# Designing a minibinder against a carboxymuconolactone decarboxylase-like protein

The target is a carboxymuconolactone decarboxylase-like domain-containing protein from Burkholderiaceae.

Target sequence: MQAALSRTLDARTRERIALAVSEVNGCQYCISAHTYLGHYFLKLIPEEMTLNRAGRSLDPEAEAAVKFARSVSISRGRVETAELSNVRASGYSDAQIVEIIALCAEVFLTNLLANVFEIKPDFLKM

Starting binder sequence: DDEEERRKALFWYFFFSRIYARMSDDDDEDDKKLKKFAEKAIEYADAILNGEETDMSIGDIFFEVV

Structure prediction before any mutation:
Amino acid sequence: MQAALSRTLDARTRERIALAVSEVNGCQYCISAHTYLGHYFLKLIPEEMTLNRAGRSLDPEAEAAVKFARSVSISRGRVETAELSNVRASGYSDAQIVEIIALCAEVFLTNLLANVFEIKPDFLKM
Amino acid sequence: DDEEERRKALFWYFFFSRIYARMSDDDDEDDKKLKKFAEKAIEYADAILNGEETDMSIGDIFFEVV
């Protein structure tokens, strides 16, 4: 994903989205992995990540992105017009919105892989 | 068993390749540690997929980077 005219999503918001999408898709390994990565590398606290799994965030701008990503994942892209308007109003450019959507798809790929192959939620044991 | 290990390695390869590809040079120094870990995790997974011996586990790599 490239956002040549504006900055890309920050790493924390990408992990927030990954948690929300993984929760929607029921991938426990991915939830565990993203929880460890978010906590140890990106300074996300447990309260924040619990909210992220529910499509929320303590950060209002990030919350709009995470909520949108959750809705995209649940509906498989059939979001309401108001939802798209809301993420725009929260300050996300169309390029960033495309990035959110792309991330939903990429996380879904890894969720599917982990679920199909029955990867155990024992992240650090590998 | 070896098949499960290969499946995990393949998953790790894809999982961390996507994380690595999305990291920006503009990320702060702590976020760059995640990029470093992802790179090493990809190398680890690649070694397993190619039948190479590894001298560190993914957990060892995690704690070394953190």
């Amino acid at each position: 994903m490239q956002a040549a005219l504006s900055r890309t999503l920050d790493a924390r918001t990408r992990e927030r989205i990954a948690l929300a999408v993984s929760e929607v898709n029921g991938c426990q390994y991915c939830i565990s992995a993203h929880t460890y990565l978010g906590h140890y590398f990106l300074k996300l606290i447990p309260e924040e990540m619990t909210l992220n799994r529910a499509g929320r965030s303590l950060d209002p701008e990030a919350e709009a992105a995470v909520k949108f990503a959750r809705s995209v994942s649940i509906s498989r892209g059939r979001v309401e017009t108001a939802e798209l308007s809301n993420v725009r109003a929260s300050g996300y450019s169309d390029a960033q919105i495309v990035e959110i959507i792309a991330l939903c798809a990429e996380v879904f790929l890894t969720n599917l892989l982990a679920n199909v192959f029955e990867i155990k939620p024992d992240f650090l044991k590998m | 068993d070896d098949e499960e290990e290969r499946r995990k390695a393949l998953f790790w390869y894809f999982f961390f390749s996507r994380i690595y590809a999305r990291m920006s040079d503009d990320d702060d120094e702590d976020d760059k540690k995640l990029k470093k870990f992802a790179e090493k995790a990809i190398e680890y997974a690649d070694a397993i997929l190619n039948g190479e011996e590894t001298d560190m586990s993914i957990g060892d790599i995690f704690f070394e980077v953190v």

All structures and outcomes here are computed rather than measured, with each change judged by how a model rates the predicted interface.

## The helix ends and the first loop

The first candidate makes the change V65->T, near the end of the binder's helix 3, and predicted binding is improved. Threonine has nearly the shape of valine and rests against the same target residue, F41. Nearby, the binder's F62 picks up the target's Y36, and its F63 picks up Y40. The helix may settle more fully against these rings, although the contact at position 65 does not itself explain the gain. T65 is carried forward.

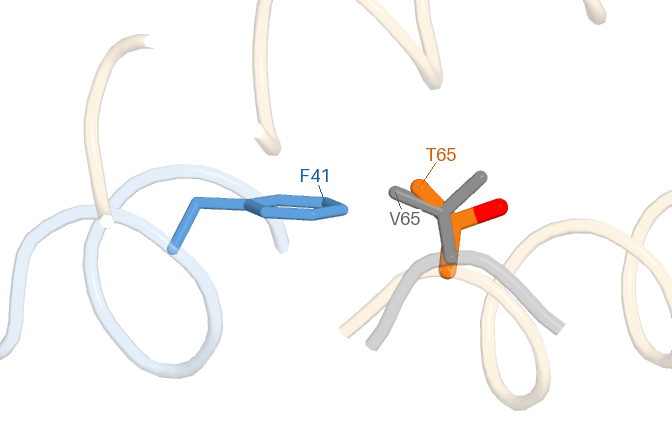
V65->T beside the target's F41, with the old side chain in gray, the new one in orange and the target in blue. Here and below, any dashes link polar atoms that lie close in one sampled model; a bond that most other predictions lack is treated as absent in the text.

With R7->Q, early in helix 1, the next candidate comes out behind the best design so far in the prediction. Both side chains lie against the target's F117. The binder gains some nonpolar contacts elsewhere, while its R18 stops packing against the target's E106. These mixed shifts offer no clear cause, and R7 stays.

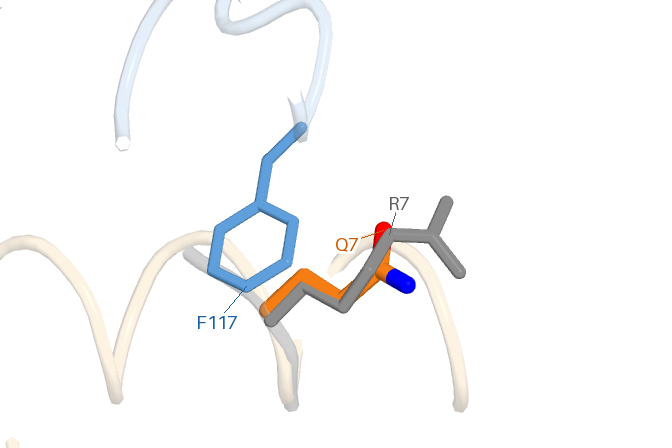
R7->Q next to the target's F117.

R22->D reverses a charge in the loop after helix 1 and leaves predicted binding essentially unchanged. Arginine forms a salt bridge with the target's E106, packs against R14 and L103, and has a backbone hydrogen bond to R14. Aspartate keeps only the packing on R14 and brings a negative charge close to E106. The salt bridge therefore seems dispensable, but the change is not adopted here.

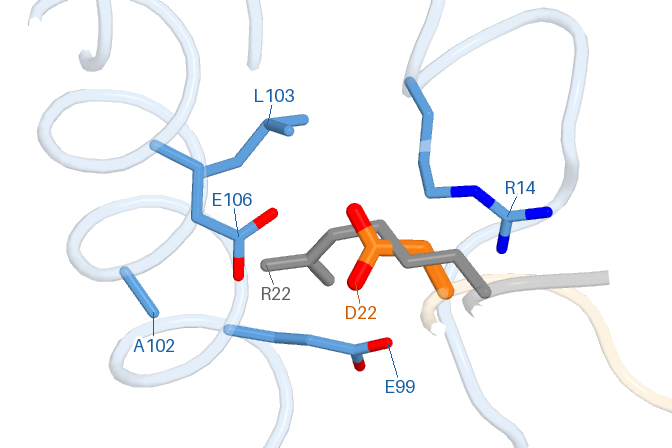
R22->D among the target's R14, E99, L103 and E106.

## The faces of helices 1 and 2 and the loop between them

Combining F11->L, L34->V and I58->M, one change in each helix, reduces predicted binding. L11 reaches the same target residues as the phenylalanine: Y29, T110, L113, A114 and I119. The shorter V34 keeps the target's F41 and L42 but loses L37, and M58 only grazes L124, where isoleucine meets both L124 and M126. Thinner packing at 34 and 58 is a plausible cause, though the effects cannot be separated. All three changes are dropped.

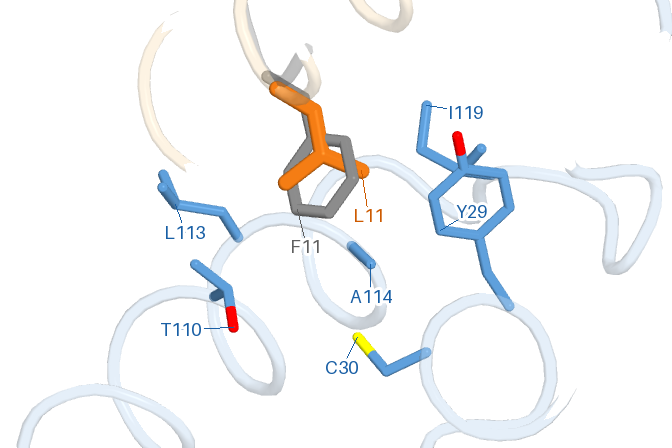
F11->L in the pocket lined by the target's Y29, T110, L113, A114 and I119.

Predicted binding stays about the same after D28->N, in the loop before helix 2. The neutral amide gives up a salt bridge to the target's R12 and hardly reaches that residue. A loop ion pair may be worth little because water competes for both charges. The design retains D28.

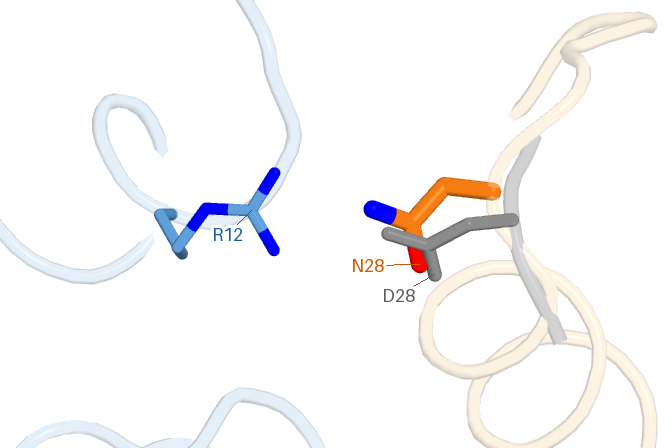
D28->N near the target's R12.

A candidate carrying F14->Y, D30->M, L34->D and I48->V falls far behind in the prediction. The model cannot place it reliably on the target, so only the old contacts are informative. F14 lies on the target's L109, T110 and L113, D30 pairs with K43, L34 sits among L37, F41 and L42, and I48 touches M126. A carboxylate in the nonpolar site at 34 is a likely problem, but any of the changes could contribute, and none is kept.

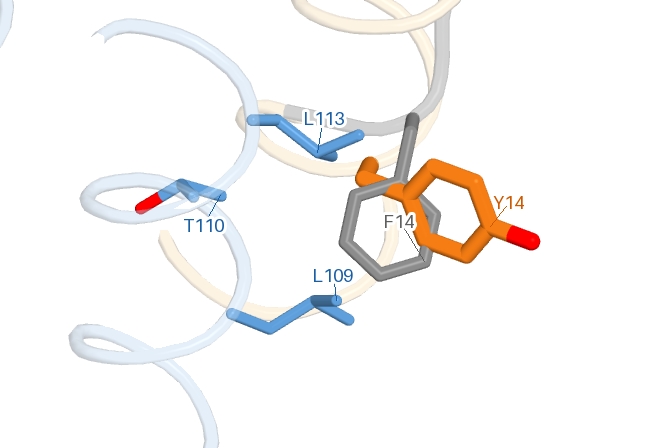
F14->Y with the target's L109, T110 and L113.

On its own, L34->R greatly reduces predicted binding. Arginine still contacts the target's F41 and L42 but loses L37, and the binder's F16 and F37 both lose the target's F123. This patch probably needs a compact hydrocarbon side chain, since a long, charged one is costly to shield from water and may disturb its neighbours. L34 remains.

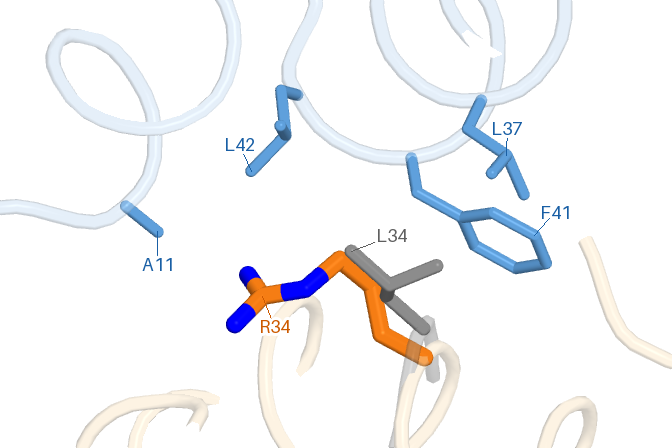
L34->R facing the target's A11, L37, F41 and L42.

For F14->L, in helix 1, the prediction shows no real change in binding. Leucine makes only glancing contact with the target's L113, whereas the ring covers L109, T110 and L113. Other binder contacts shift both ways, with F15 gaining the target's L37 and several residues losing M126. The ring at 14 appears unnecessary, though it stays for now.

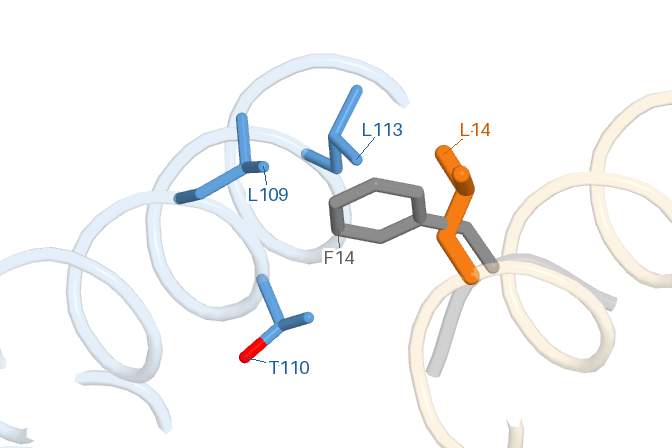
F14->L beside the target's L109, T110 and L113.

## The aromatic side chains and their neighbours

When F11->L, R22->D and F63->W are made together, predicted binding is greatly improved. L11 holds the target's Y29, T110, A114 and I119 but releases L113. D22 has no lasting contact, and W63, in helix 3, lies on the target's Y40 while giving up L124. The binder's I19 now packs against the target's V107 and makes a backbone hydrogen bond to R14.

Tryptophan offers a broad surface to Y40 and is the only change here not tried before. However, F11->L and R22->D may act differently in this setting, so the gain belongs to the combination. All three changes enter the best design so far.

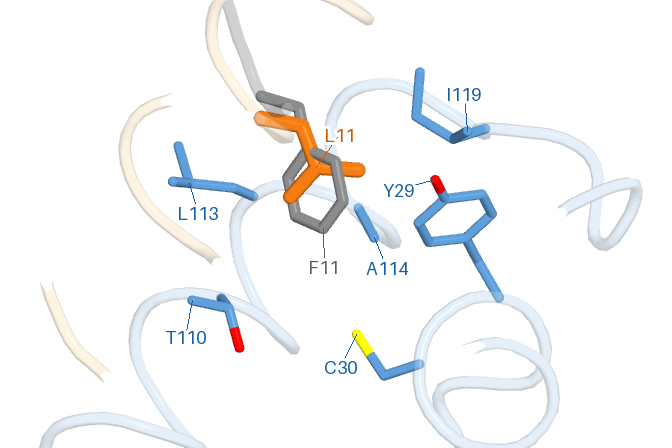
F11->L surrounded by the target's Y29, T110, L113, A114 and I119.

The set W12->F, Y20->L, K32->E and G59->K comes out behind in the prediction. Phenylalanine at 12 packs against the target's F123 and M126 but lacks the ring NH that lets tryptophan hydrogen-bond to Y29. Leucine at 20 loses the tyrosine's hydrogen bonds to the target's E15 and H34, along with its packing on L37. Positions 32 and 59 make little or no contact either way. The lost hydrogen bonds in helix 1 are a reasonable explanation, and the set is discarded.

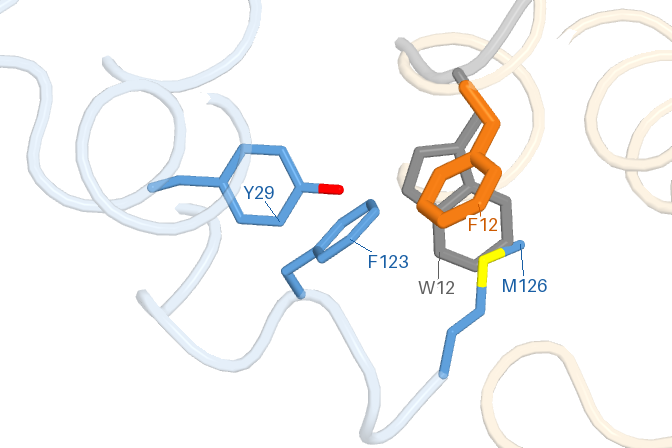
W12->F near the target's Y29, F123 and M126.

Y13->K, F15->M, D31->A and V66->A together leave predicted binding much as it was. Position 13 has no lasting target contact, and position 31 only brushes the target's A11 and L42, before and after. M15 keeps the target's A33 and H34 but loses L37 and T110, while A66 keeps F41 but loses Y40. The binder's L11 and F14 gain the target's L113 and L109, respectively, which may compensate. Nothing is carried forward.

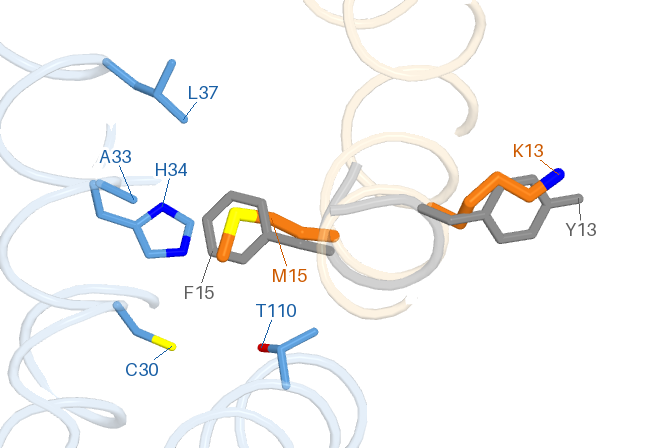
F15->M and Y13->K, shown with the target's A33, H34, L37 and T110.

Predicted binding is also effectively unchanged by E5->R, F14->V and D31->A. Near the start of helix 1, R5 just reaches the target's M126, where glutamate makes no stable contact. V14 touches the target's L109 as well as the L113 that phenylalanine meets, and position 31 remains marginal. A smaller side chain again seems sufficient at 14, but the best design so far stands.

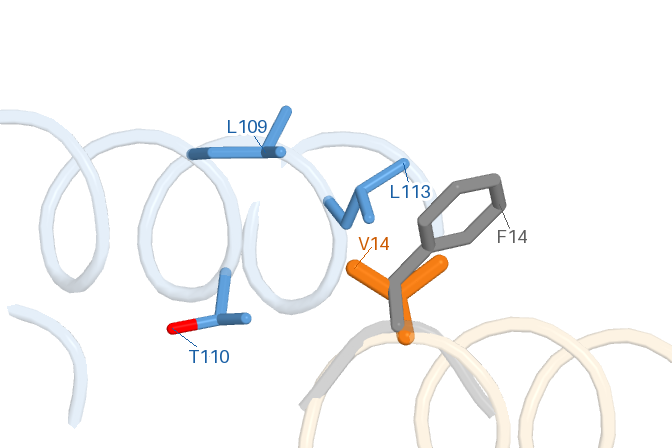
F14->V against the target's L109, T110 and L113.

## The pocket around binder position 11

The changes L11->M, D28->E, L34->I and V66->T put the next candidate far behind in the prediction. M11 trades the target's T110 for L113, and E28 loses the salt bridge to R12. I34 gives up the target's L42, and T66 gives up Y40. Losing the R12 pair and losing the Y40 contact were each tolerated earlier, which casts suspicion on positions 11 and 34 without settling the matter. Shape may count there as much as hydrophobicity. None of these changes is retained.

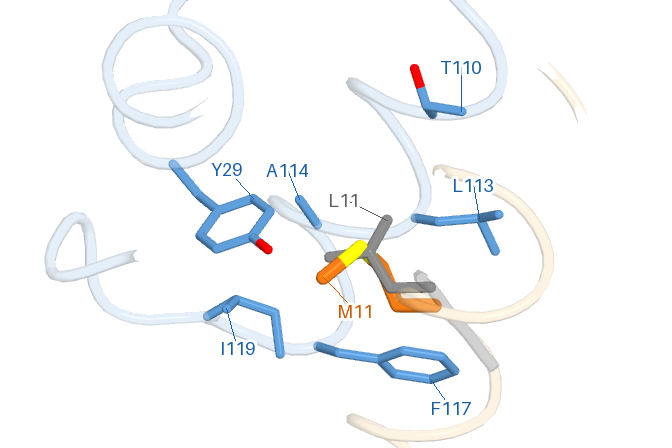
L11->M among the target's Y29, T110, L113, A114 and I119.

R7->H, L11->Y and R18->N, all in helix 1, reduce predicted binding sharply. H7 adds the target's I119 to F117, and Y11 adds C30 to the leucine's contacts. N18, however, scarcely reaches the target's E106 and L109, on which arginine packs. The binder's F15 also loses the target's A33 and T110, and its F16 loses L37. A bulky, hydroxyl-bearing ring at 11 may unseat the middle of the helix, or the shorter residue at 18 may be responsible. The candidate is set aside.

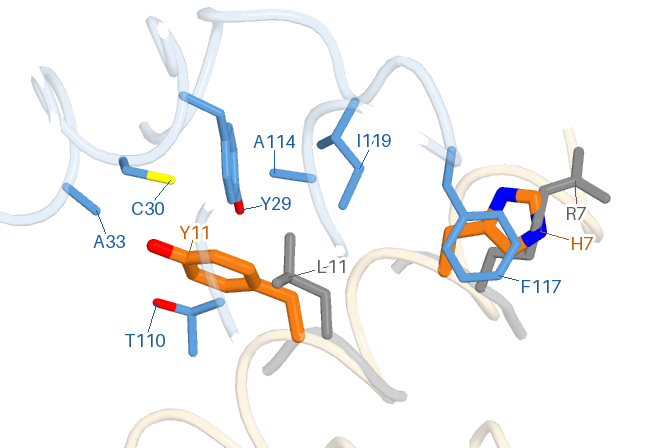
L11->Y and R7->H with the target's Y29, C30, T110, A114, F117 and I119.

With L11->V, R18->A, D31->Y and V66->W, predicted binding is again greatly reduced. V11 picks up the target's L113 but no longer reaches Y29 or T110, and A18 has only faint contact around E106 and L109. Y31 packs against the target's A11, and W66 adds a hydrogen bond to the backbone of Y40, yet these gains do not rescue the candidate. Like the previous one, it alters both 11 and 18, so their effects remain entangled. These changes are dropped too.

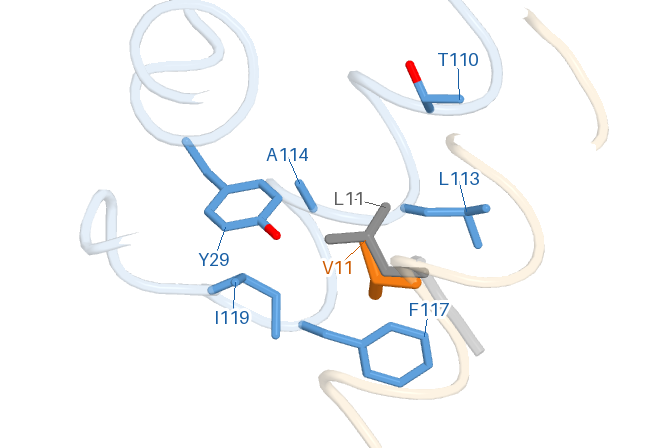
L11->V beside the target's Y29, T110, L113, A114 and I119.

## Helices 1 and 3 and the target's tail

A candidate with F14->T, F15->M, D31->A and I58->F comes out ahead in the prediction. T14 touches the target's L109 as well as L113. M15 keeps the target's A33 and T110 while releasing H34 and L37, and A31 stays marginal. In helix 3, F58 adds the target's F123 to L124, as the binder's F37 loses F123. The binder's M23 also gains the target's A11 and R14.

F15->M, D31->A and smaller residues at 14 all appeared in candidates with unchanged predicted binding. The new ring against F123 is thus an appealing explanation, but no candidate isolates it. All four changes are carried forward.

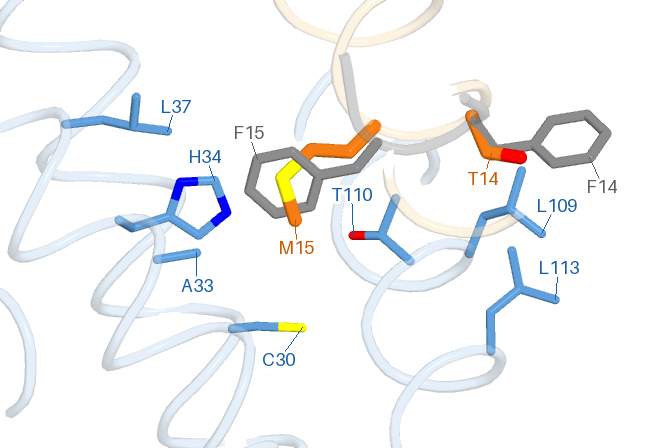
F15->M and F14->T along the target's A33, H34, L37, L109, T110 and L113.

G59->E, in helix 3, makes no appreciable difference to predicted binding. Glutamate packs against the target's L124, which glycine hardly touches. The extra contact apparently adds little, and G59 is kept.

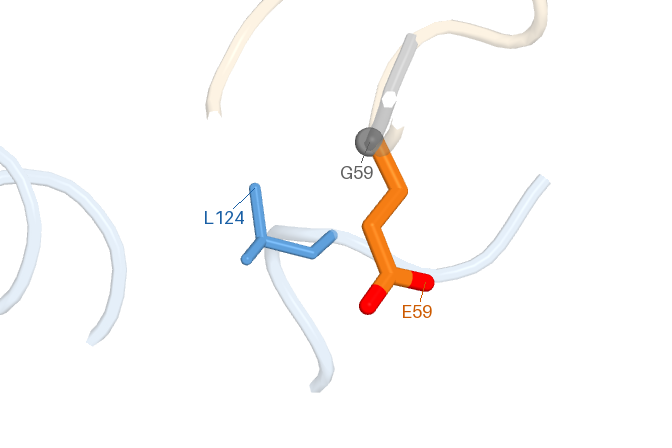
G59->E next to the target's L124.

## What the target wants from a binder

The best design overall carries F11->L, F14->T, F15->M, R22->D, D31->A, I58->F, F63->W and V65->T. It comes out far ahead of the starting binder in the prediction, and the model is confident in its interface.

Final binder sequence: DDEEERRKALLWYTMFSRIYADMSDDDDEDAKKLKKFAEKAIEYADAILNGEETDMSFGDIFWETV

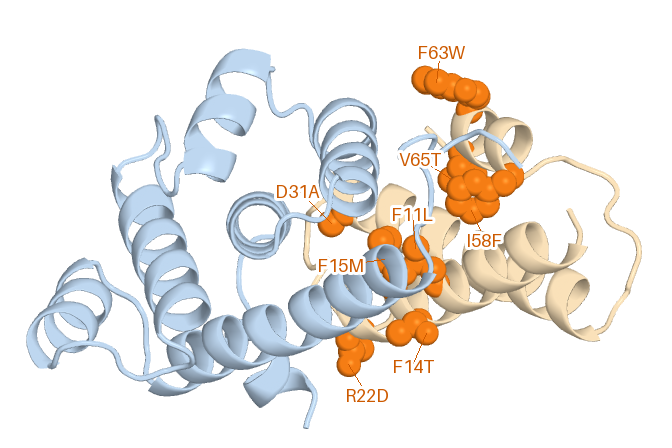
The final complex, with the target in pale blue, the binder in pale orange and the side chains that differ from the start as orange spheres.

The predictions favor a broad hydrophobic interface with a few well-placed hydrogen bonds. In binder helix 1, they favor leucine at 11, between the target's Y29, T110, A114 and I119. Methionine, tyrosine and valine there each appear only in candidates with much weaker predicted binding, always alongside other changes. Position 14 accepts smaller side chains, and 15 accepts phenylalanine or methionine. W12 and Y20 seem worth keeping for rings that can hydrogen-bond to the target's Y29, E15 and H34. Arginine is preferred to glutamine at 7, and more tentatively to short residues at 18.

In helix 2, the predictions favor leucine at 34, against the target's L37, F41 and L42. Every candidate that replaces it falls behind, and a charge there is the clearest thing to avoid. In helix 3, they favor the aromatic group of F58, F62 and W63 over the target's Y36, Y40, F123 and L124, with threonine at 65 beside F41.

The loop salt bridges from binder positions 22 and 28 can each be lost with little predicted effect, and an added contact at 59 brings no benefit. The predictions favor fitting the hydrophobic patches closely over collecting further contacts around their edges.